The starting design is an 80-residue minibinder set against SH3 domain-binding glutamic acid-rich-like protein. All structures and binding effects described here are computed, and only experiments could confirm them.

Target sequence: MTVTLFYASVSGNQEVKKQQQRIMMVLDGCNIPYNLVDICQSNEDKELMRKLVGDSKALPPQICNGNDYCGDFKAFENAVEMETLKQFLKLQ

Starting design: MSFEERIKRAIEEYGENPDDYPYFIEDVQNMLKIRDKLRKKGMTDEEIRDRVKNIYLDGVSESDIELFWFLVEEYIKENQ

The two are predicted to dock like this:
Amino acid sequence: MTVTLFYASVSGNQEVKKQQQRIMMVLDGCNIPYNLVDICQSNEDKELMRKLVGDSKALPPQICNGNDYCGDFKAFENAVEMETLKQFLKLQ
Amino acid sequence: MSFEERIKRAIEEYGENPDDYPYFIEDVQNMLKIRDKLRKKGMTDEEIRDRVKNIYLDGVSESDIELFWFLVEEYIKENQ
């Protein structure tokens, strides 16, 4: 079971870029291994992200563990603030 | 007016924060790297443009799309 961050290397939205960078910094700082999936490289990966989220209009960043949806940036930040990050990432 | 100052002014005119200049430039640079990779695979510029619109900018506001393409064009001109 591996944490995956779906992100966009070209986002057209600088808030999205900041959010993606924040997620990576936190995961790196906590030594949580994760995969990066750039939806700009594959329409199939974009559609997979949207399928896992359950929203055909979902935008990155989105966080999954295997085939289980964990949440978006707002949910991630809340989990960091509440010190429940590993529960959020389904690692506990 | 320097290139950076022109870009920051454009960012501000579109209602964005000019302090985000490095993020805007990173977006443009990444776009051009992807374009160059796709050109080497034999894609036409029209095919690349359609891919960018349908994959990269899906869900982005019209205002942000206009700014993005403006910055791409300015970046290309500066680096000719």

The binder's second helix lays Y23, F24, D27, N30 and M31 along the target's S9–G12 loop and the helix bearing Q14, K17, K18 and Q21. From the binder's third helix and the loop after it, I55, Y56 and D58 reach another target patch, made of C40, N43, K46 and R50.

Each round compares a variant with the reference, the best design so far, which is initially the starting design. Substitutions carry forward only when a variant becomes the reference.

## Round 1: D27I+D58F

What happens when two binder aspartates become hydrophobic? D27I+D58F is predicted to be severely damaging. In the reference, D27 hydrogen-bonds to the backbone of target S11 and G12 and forms a salt bridge with K17, while binder D58 pairs with target K46 and R50. The variant cannot be placed reliably. Removing those polar partners is a likely cause, though the two effects are not separated here.

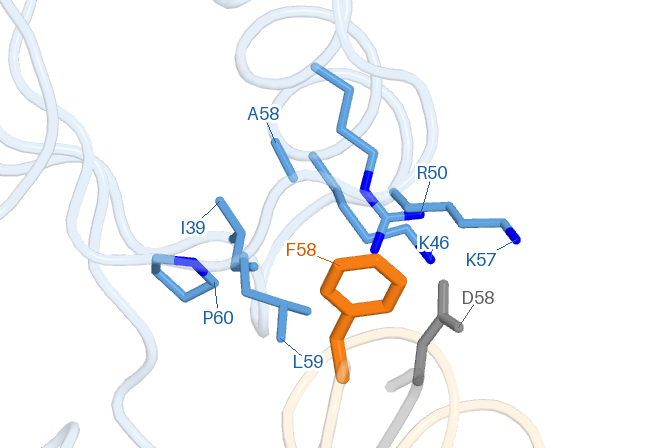
D58F, laid onto the reference pose near target K46, R50 and L59, with the old side chain gray, the new one orange and target residues blue. The close-ups each come from a single predicted structure, whose polar contacts are dashed; the discussion ignores those that don't recur across predictions.

## Round 2: Y23F

Does the hydroxyl of binder Y23 matter? Y23F is predicted to be tolerated, leaving the reference in place. Phenylalanine gives up the hydrogen bond to target Q21 but still rests against Q14, K17 and K18. This suggests that the ring, which suits the long aliphatic stems of those residues, contributes more than the hydroxyl.

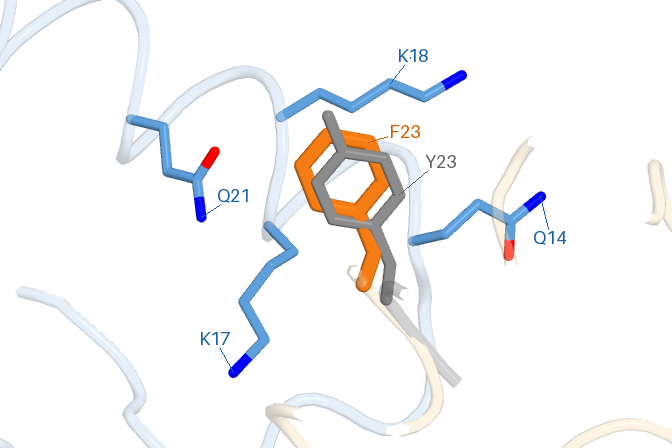
Y23F beside target Q14, K17, K18 and Q21.

## Round 3: D27S

How does serine compare with aspartate at binder position 27? D27S comes out about level in silico, and the reference stays. Serine loses the salt bridge to target K17 and the contacts with V10 and G12, yet keeps a hydrogen bond to the S11 backbone. The negative charge appears dispensable in this setting.

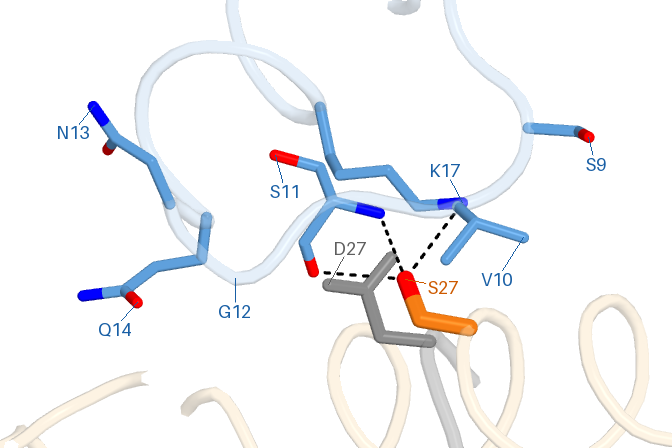
D27S at the target's S9–N13 loop, with Q14 and K17.

## Round 4: F24Y+I55N

What comes of making two hydrophobic binder residues more polar? F24Y+I55N is predicted to be tolerated, with no gain to carry forward. Binder Y24 still leans on target Q14, but the backbone hydrogen bond made by F24 is gone. Binder position 55 trades its contact with target N43 for a backbone hydrogen bond to K46. The effects may each be small, or they may cancel.

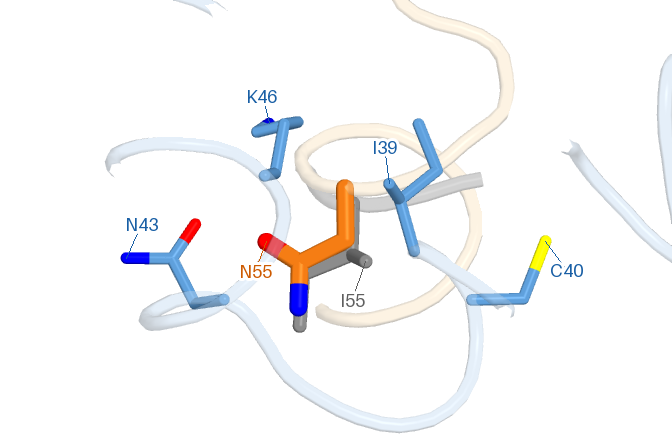
I55N among target I39, C40, N43 and K46.

## Round 5: D27A

How does alanine fare at binder position 27? D27A underperforms badly in silico. No dependable pose emerges, but the comparison with serine is instructive. Alanine is serine without its hydroxyl, so the likely loss is the side-chain hydrogen bond to the target's S11 backbone, which both aspartate and serine supply.

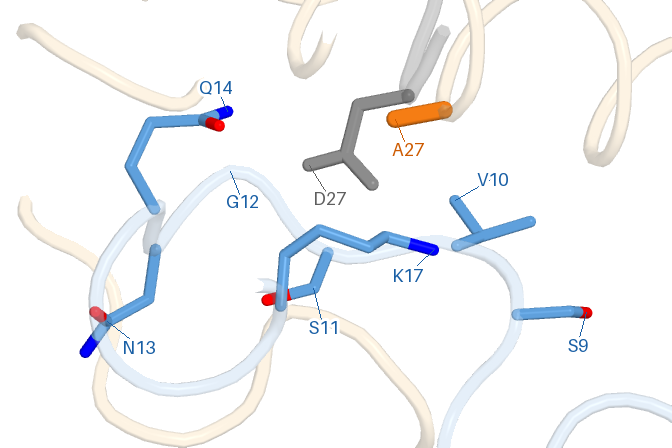
D27A facing target V10, S11, G12 and K17.

## Round 6: N30Y+D64N

What follows from adding a ring and removing a charge? N30Y+D64N is predicted to be damaging. Binder N30 originally sits against target S9 and hydrogen-bonds to its backbone, whereas binder D64 only grazes target G12. That makes position 30 the more obvious suspect, but the variant's placement is uncertain and neither substitution is tested alone.

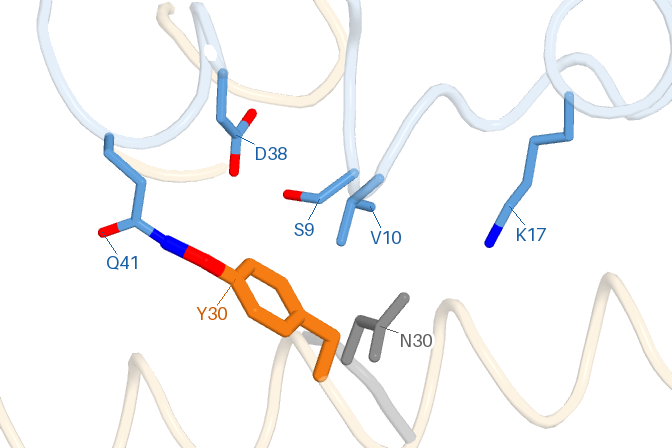
N30Y near target S9, V10, K17, D38 and Q41.

## Round 7: N30F+N54V

What if two binder asparagines turn nonpolar? N30F+N54V underperforms by a wide margin in silico and yields no trustworthy pose. Phenylalanine has no polar group to offer the target's S9 backbone. Binder N54 makes only glancing contact with target K46, but valine is a modest helix former and could also affect the third helix.

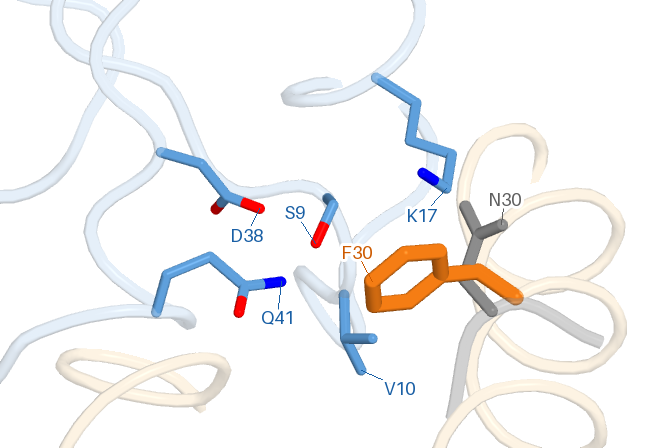
N30F, overlaid on the reference pose, near target S9, V10 and Q41.

## Round 8: N30Q+V60L

How does the design respond to slightly longer side chains of the same kind? N30Q+V60L is predicted to be damaging. In the reference, binder N30 and V60 lie against target S9 and G12, respectively. The new contacts cannot be assigned with confidence. Since the chemistry is conserved, extra length at either position may spoil the fit around the target loop.

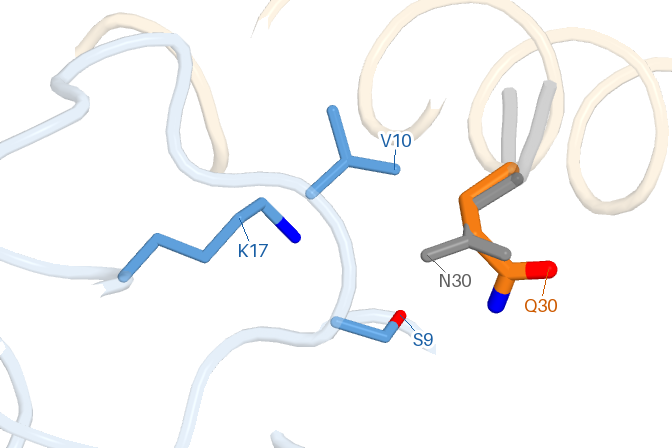
N30Q alongside target S9, V10 and K17.

## Round 9: D20Y+I55L

What do a loop tyrosine and a third-helix leucine do together? D20Y+I55L underperforms in silico, with its position on the target unresolved. Tyrosine removes a charge that sits close to target E15, but cannot reproduce the salt bridge from binder D20 to target K18. Leucine reshapes the side chain that meets target N43. Either change could be responsible.

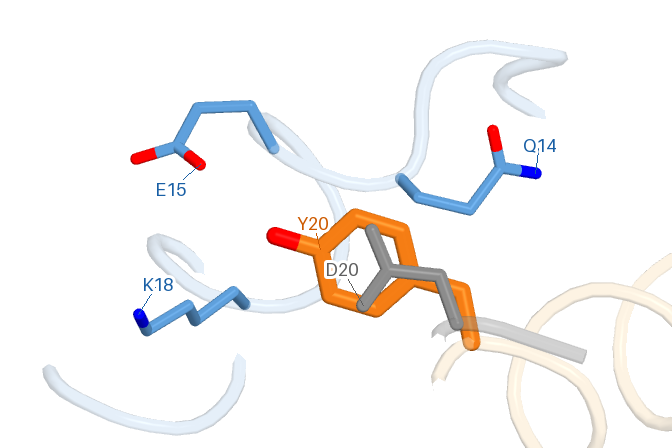
D20Y next to target Q14, E15 and K18.

## Round 10: D27L

Is it shape or polarity that counts at binder position 27? D27L is predicted to be highly damaging. Leucine branches much as aspartate does, but its side chain cannot hydrogen-bond to the backbone of target S11 or G12. Although there is no reliable pose to inspect, the result agrees with alanine's in pointing to polarity.

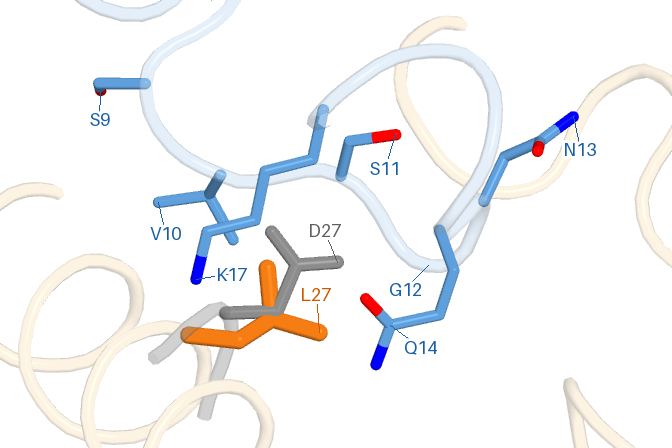
D27L by the target's S9–N13 loop and K17.

## Round 11: Y23F+D27A

How do two earlier substitutions behave in combination? Y23F+D27A strongly underperforms in silico, and the model cannot settle on a placement. Y23F alone is neutral and D27A alone is very costly, so the alanine probably accounts for the drop, again by leaving the target's S11 backbone without its partner.

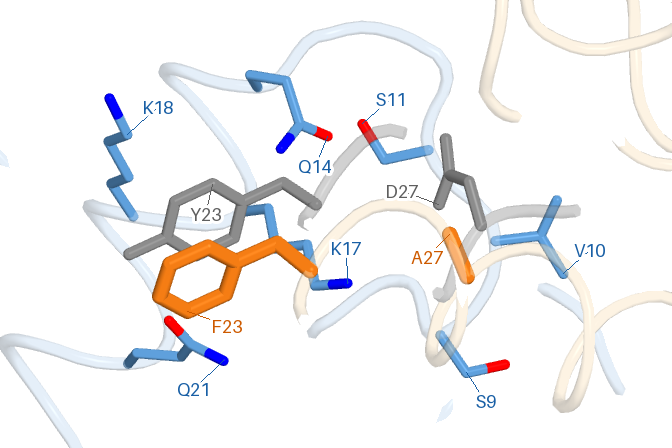
Y23F+D27A with target S11, Q14, K17, K18 and Q21.

## Round 12: L57D+D58Q

What happens when a negative charge moves one place along the binder? L57D+D58Q is predicted to be tolerated and does not replace the reference. Position 57 loses its faint contact with target G12, and binder Q58 lies against target L59 without the salt bridges to K46 and R50.

The pose also shifts. Binder D20 lets go of target Q14 and K18, and binder Y23 leaves target K18 and gains G12. Binder I34 now meets target Q41, whose backbone hydrogen-bonds with binder R51. These gains may offset the lost salt bridges.

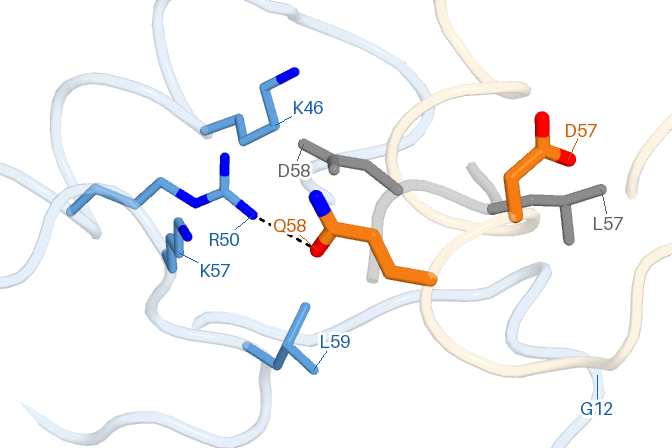
L57D+D58Q near target G12, K46, R50 and L59.

## Round 13: I34L+I55N

What is the effect of replacing two binder isoleucines? I34L+I55N is predicted to be advantageous and becomes the reference. Binder N55 hydrogen-bonds to target K46, where isoleucine rested against N43, and an amide plausibly suits this polar patch. Binder position 34 stays peripheral, brushing target V10, Q41 and now C40 instead of S9. The gain comes even though binder D58 loses its salt bridge to target R50. I55N brings no net gain alongside F24Y in round 4, so the credit stays with the pair.

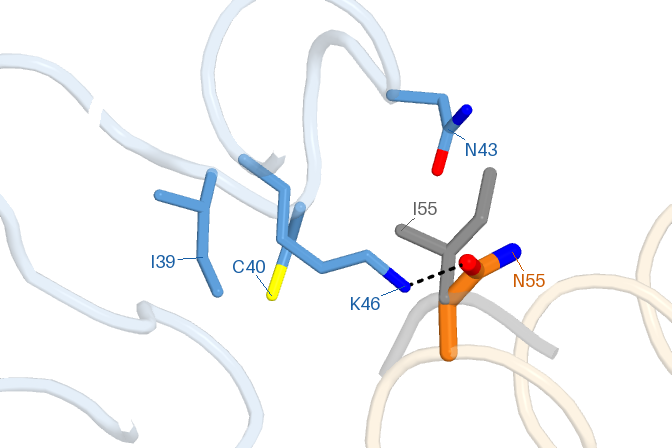
I55N beside target I39, C40, N43 and K46.

## Round 14: Y23Q+D27S

How do glutamine and serine fare together on the second helix? Y23Q+D27S is predicted to be severely damaging, and no credible pose results. The variant removes both the ring that covers target Q14, K17 and K18 and the carboxylate that pairs with K17. D27S is tolerated in the starting design, which casts suspicion on the missing ring, though serine may be acceptable only while its neighbors hold the helix in place.

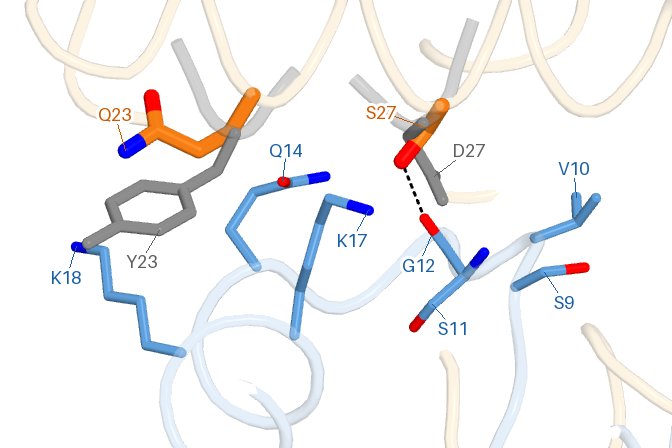
Y23Q+D27S with target S11, G12, Q14, K17 and K18.

## Round 15: Y56A

What happens when binder Y56 is cut back to a methyl group? Y56A greatly outperforms the reference in silico and takes its place. Tyrosine lies against target C40 and hydrogen-bonds to its backbone, while alanine contacts V10 instead. Binder L34 now settles against target C40 and Q41, suggesting that the bulky ring stood in the way of a closer fit. Elsewhere, binder E26 takes over from Y23 in hydrogen-bonding to target Q21, and binder N30 sits less snugly against target S9.

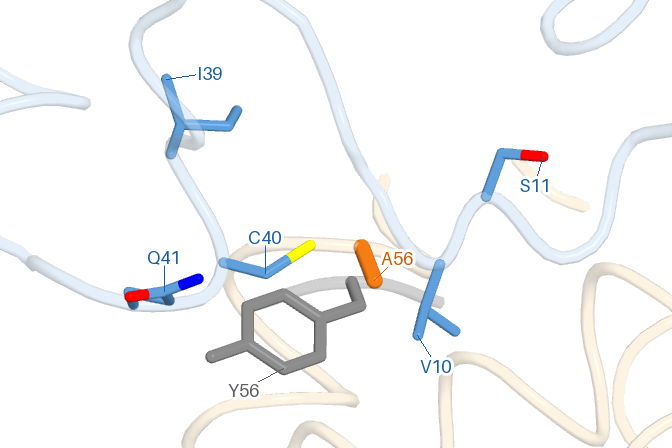
Y56A among target V10, S11, I39, C40 and Q41.

## Round 16: D20E+R51V

What results from lengthening an acid and swapping an arginine for valine? D20E+R51V heavily underperforms in silico. Binder E20 keeps the salt bridge to target K18 and adds contact with Q14. Binder R51 lies along target C40 and N43, hydrogen-bonding to N43 and the Q41 backbone, whereas valine hardly reaches C40. Binder N55 also loses a hydrogen bond to target N43. The losses cluster around R51V, making it the likelier cause, though it is not isolated.

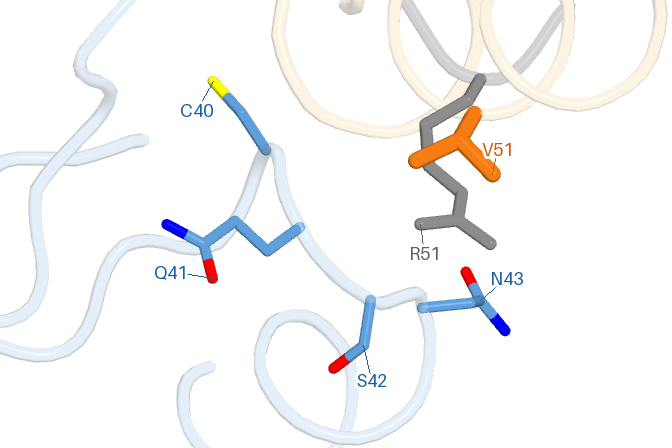
R51V opposite target C40, Q41, S42 and N43.

## Round 17: R51Y

How does tyrosine compare with arginine at binder position 51? R51Y is predicted to be advantageous and is carried forward. Tyrosine replaces arginine's contacts with hydrogen bonds to the backbone of target C40 and S42. Binder N54 and N55 gain backbone hydrogen bonds to target K46, and binder N30 closes up on target S9 again. In exchange, binder E26 loses its bond to target Q21, and binder L34 and K37 no longer press against target Q41. Like arginine and unlike valine, tyrosine combines reach with a polar tip, which may be what this site needs.

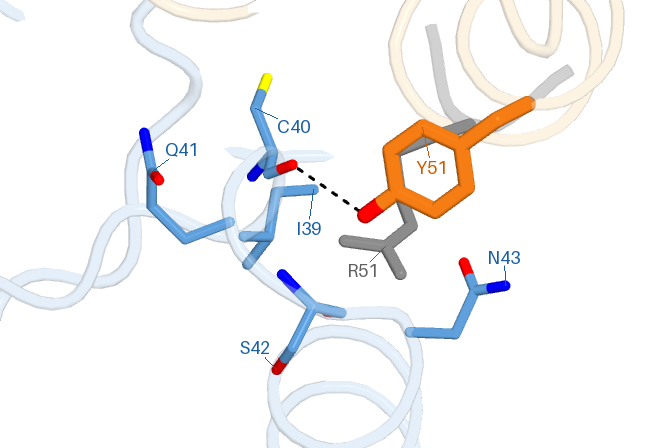
R51Y along the target stretch from I39 to N43.

## The best design and what the target favors

The best design in the series carries I34L+R51Y+I55N+Y56A. It far outperforms the starting design in silico, and its interface is modelled with confidence.

Final sequence: MSFEERIKRAIEEYGENPDDYPYFIEDVQNMLKLRDKLRKKGMTDEEIRDYVKNNALDGVSESDIELFWFLVEEYIKENQ

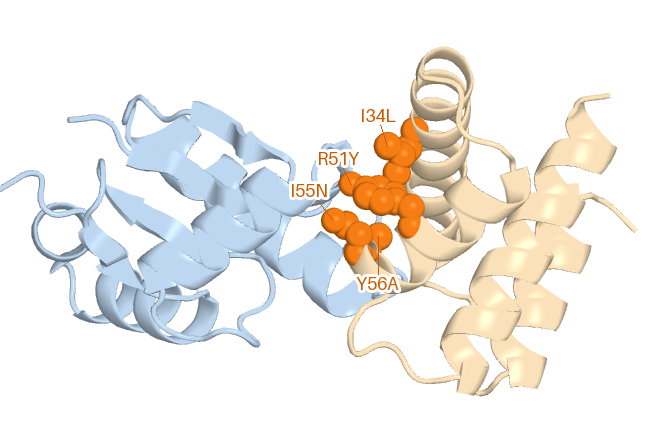
The final complex, with the target pale blue, the binder pale orange and the side chains that differ from the start as orange spheres.

At the target's S9–G12 loop, the predictions favor a short hydrogen-bonding side chain at binder position 27, either aspartate or serine, and disfavor nonpolar ones. They support an aromatic ring at position 23, lying across target Q14, K17 and K18. Keeping binder N30 and D20 looks prudent, though the evidence comes only from paired substitutions. Binder M31 and F68 give target V10 a hydrophobic cover but are never varied.

At the target's I39–K46 patch, the predictions favor a small alanine over a bulky tyrosine at binder position 56, and leucine at 34 together with asparagine at 55. Position 51 does best with tyrosine, which reaches the target backbone, and a short nonpolar residue there is probably best avoided. Salt bridges from binder D27 or D58 can be lost without a clear predicted cost in some settings, so hydrogen bonds to the target's backbone and side chains of fitting size appear to matter more than those charges.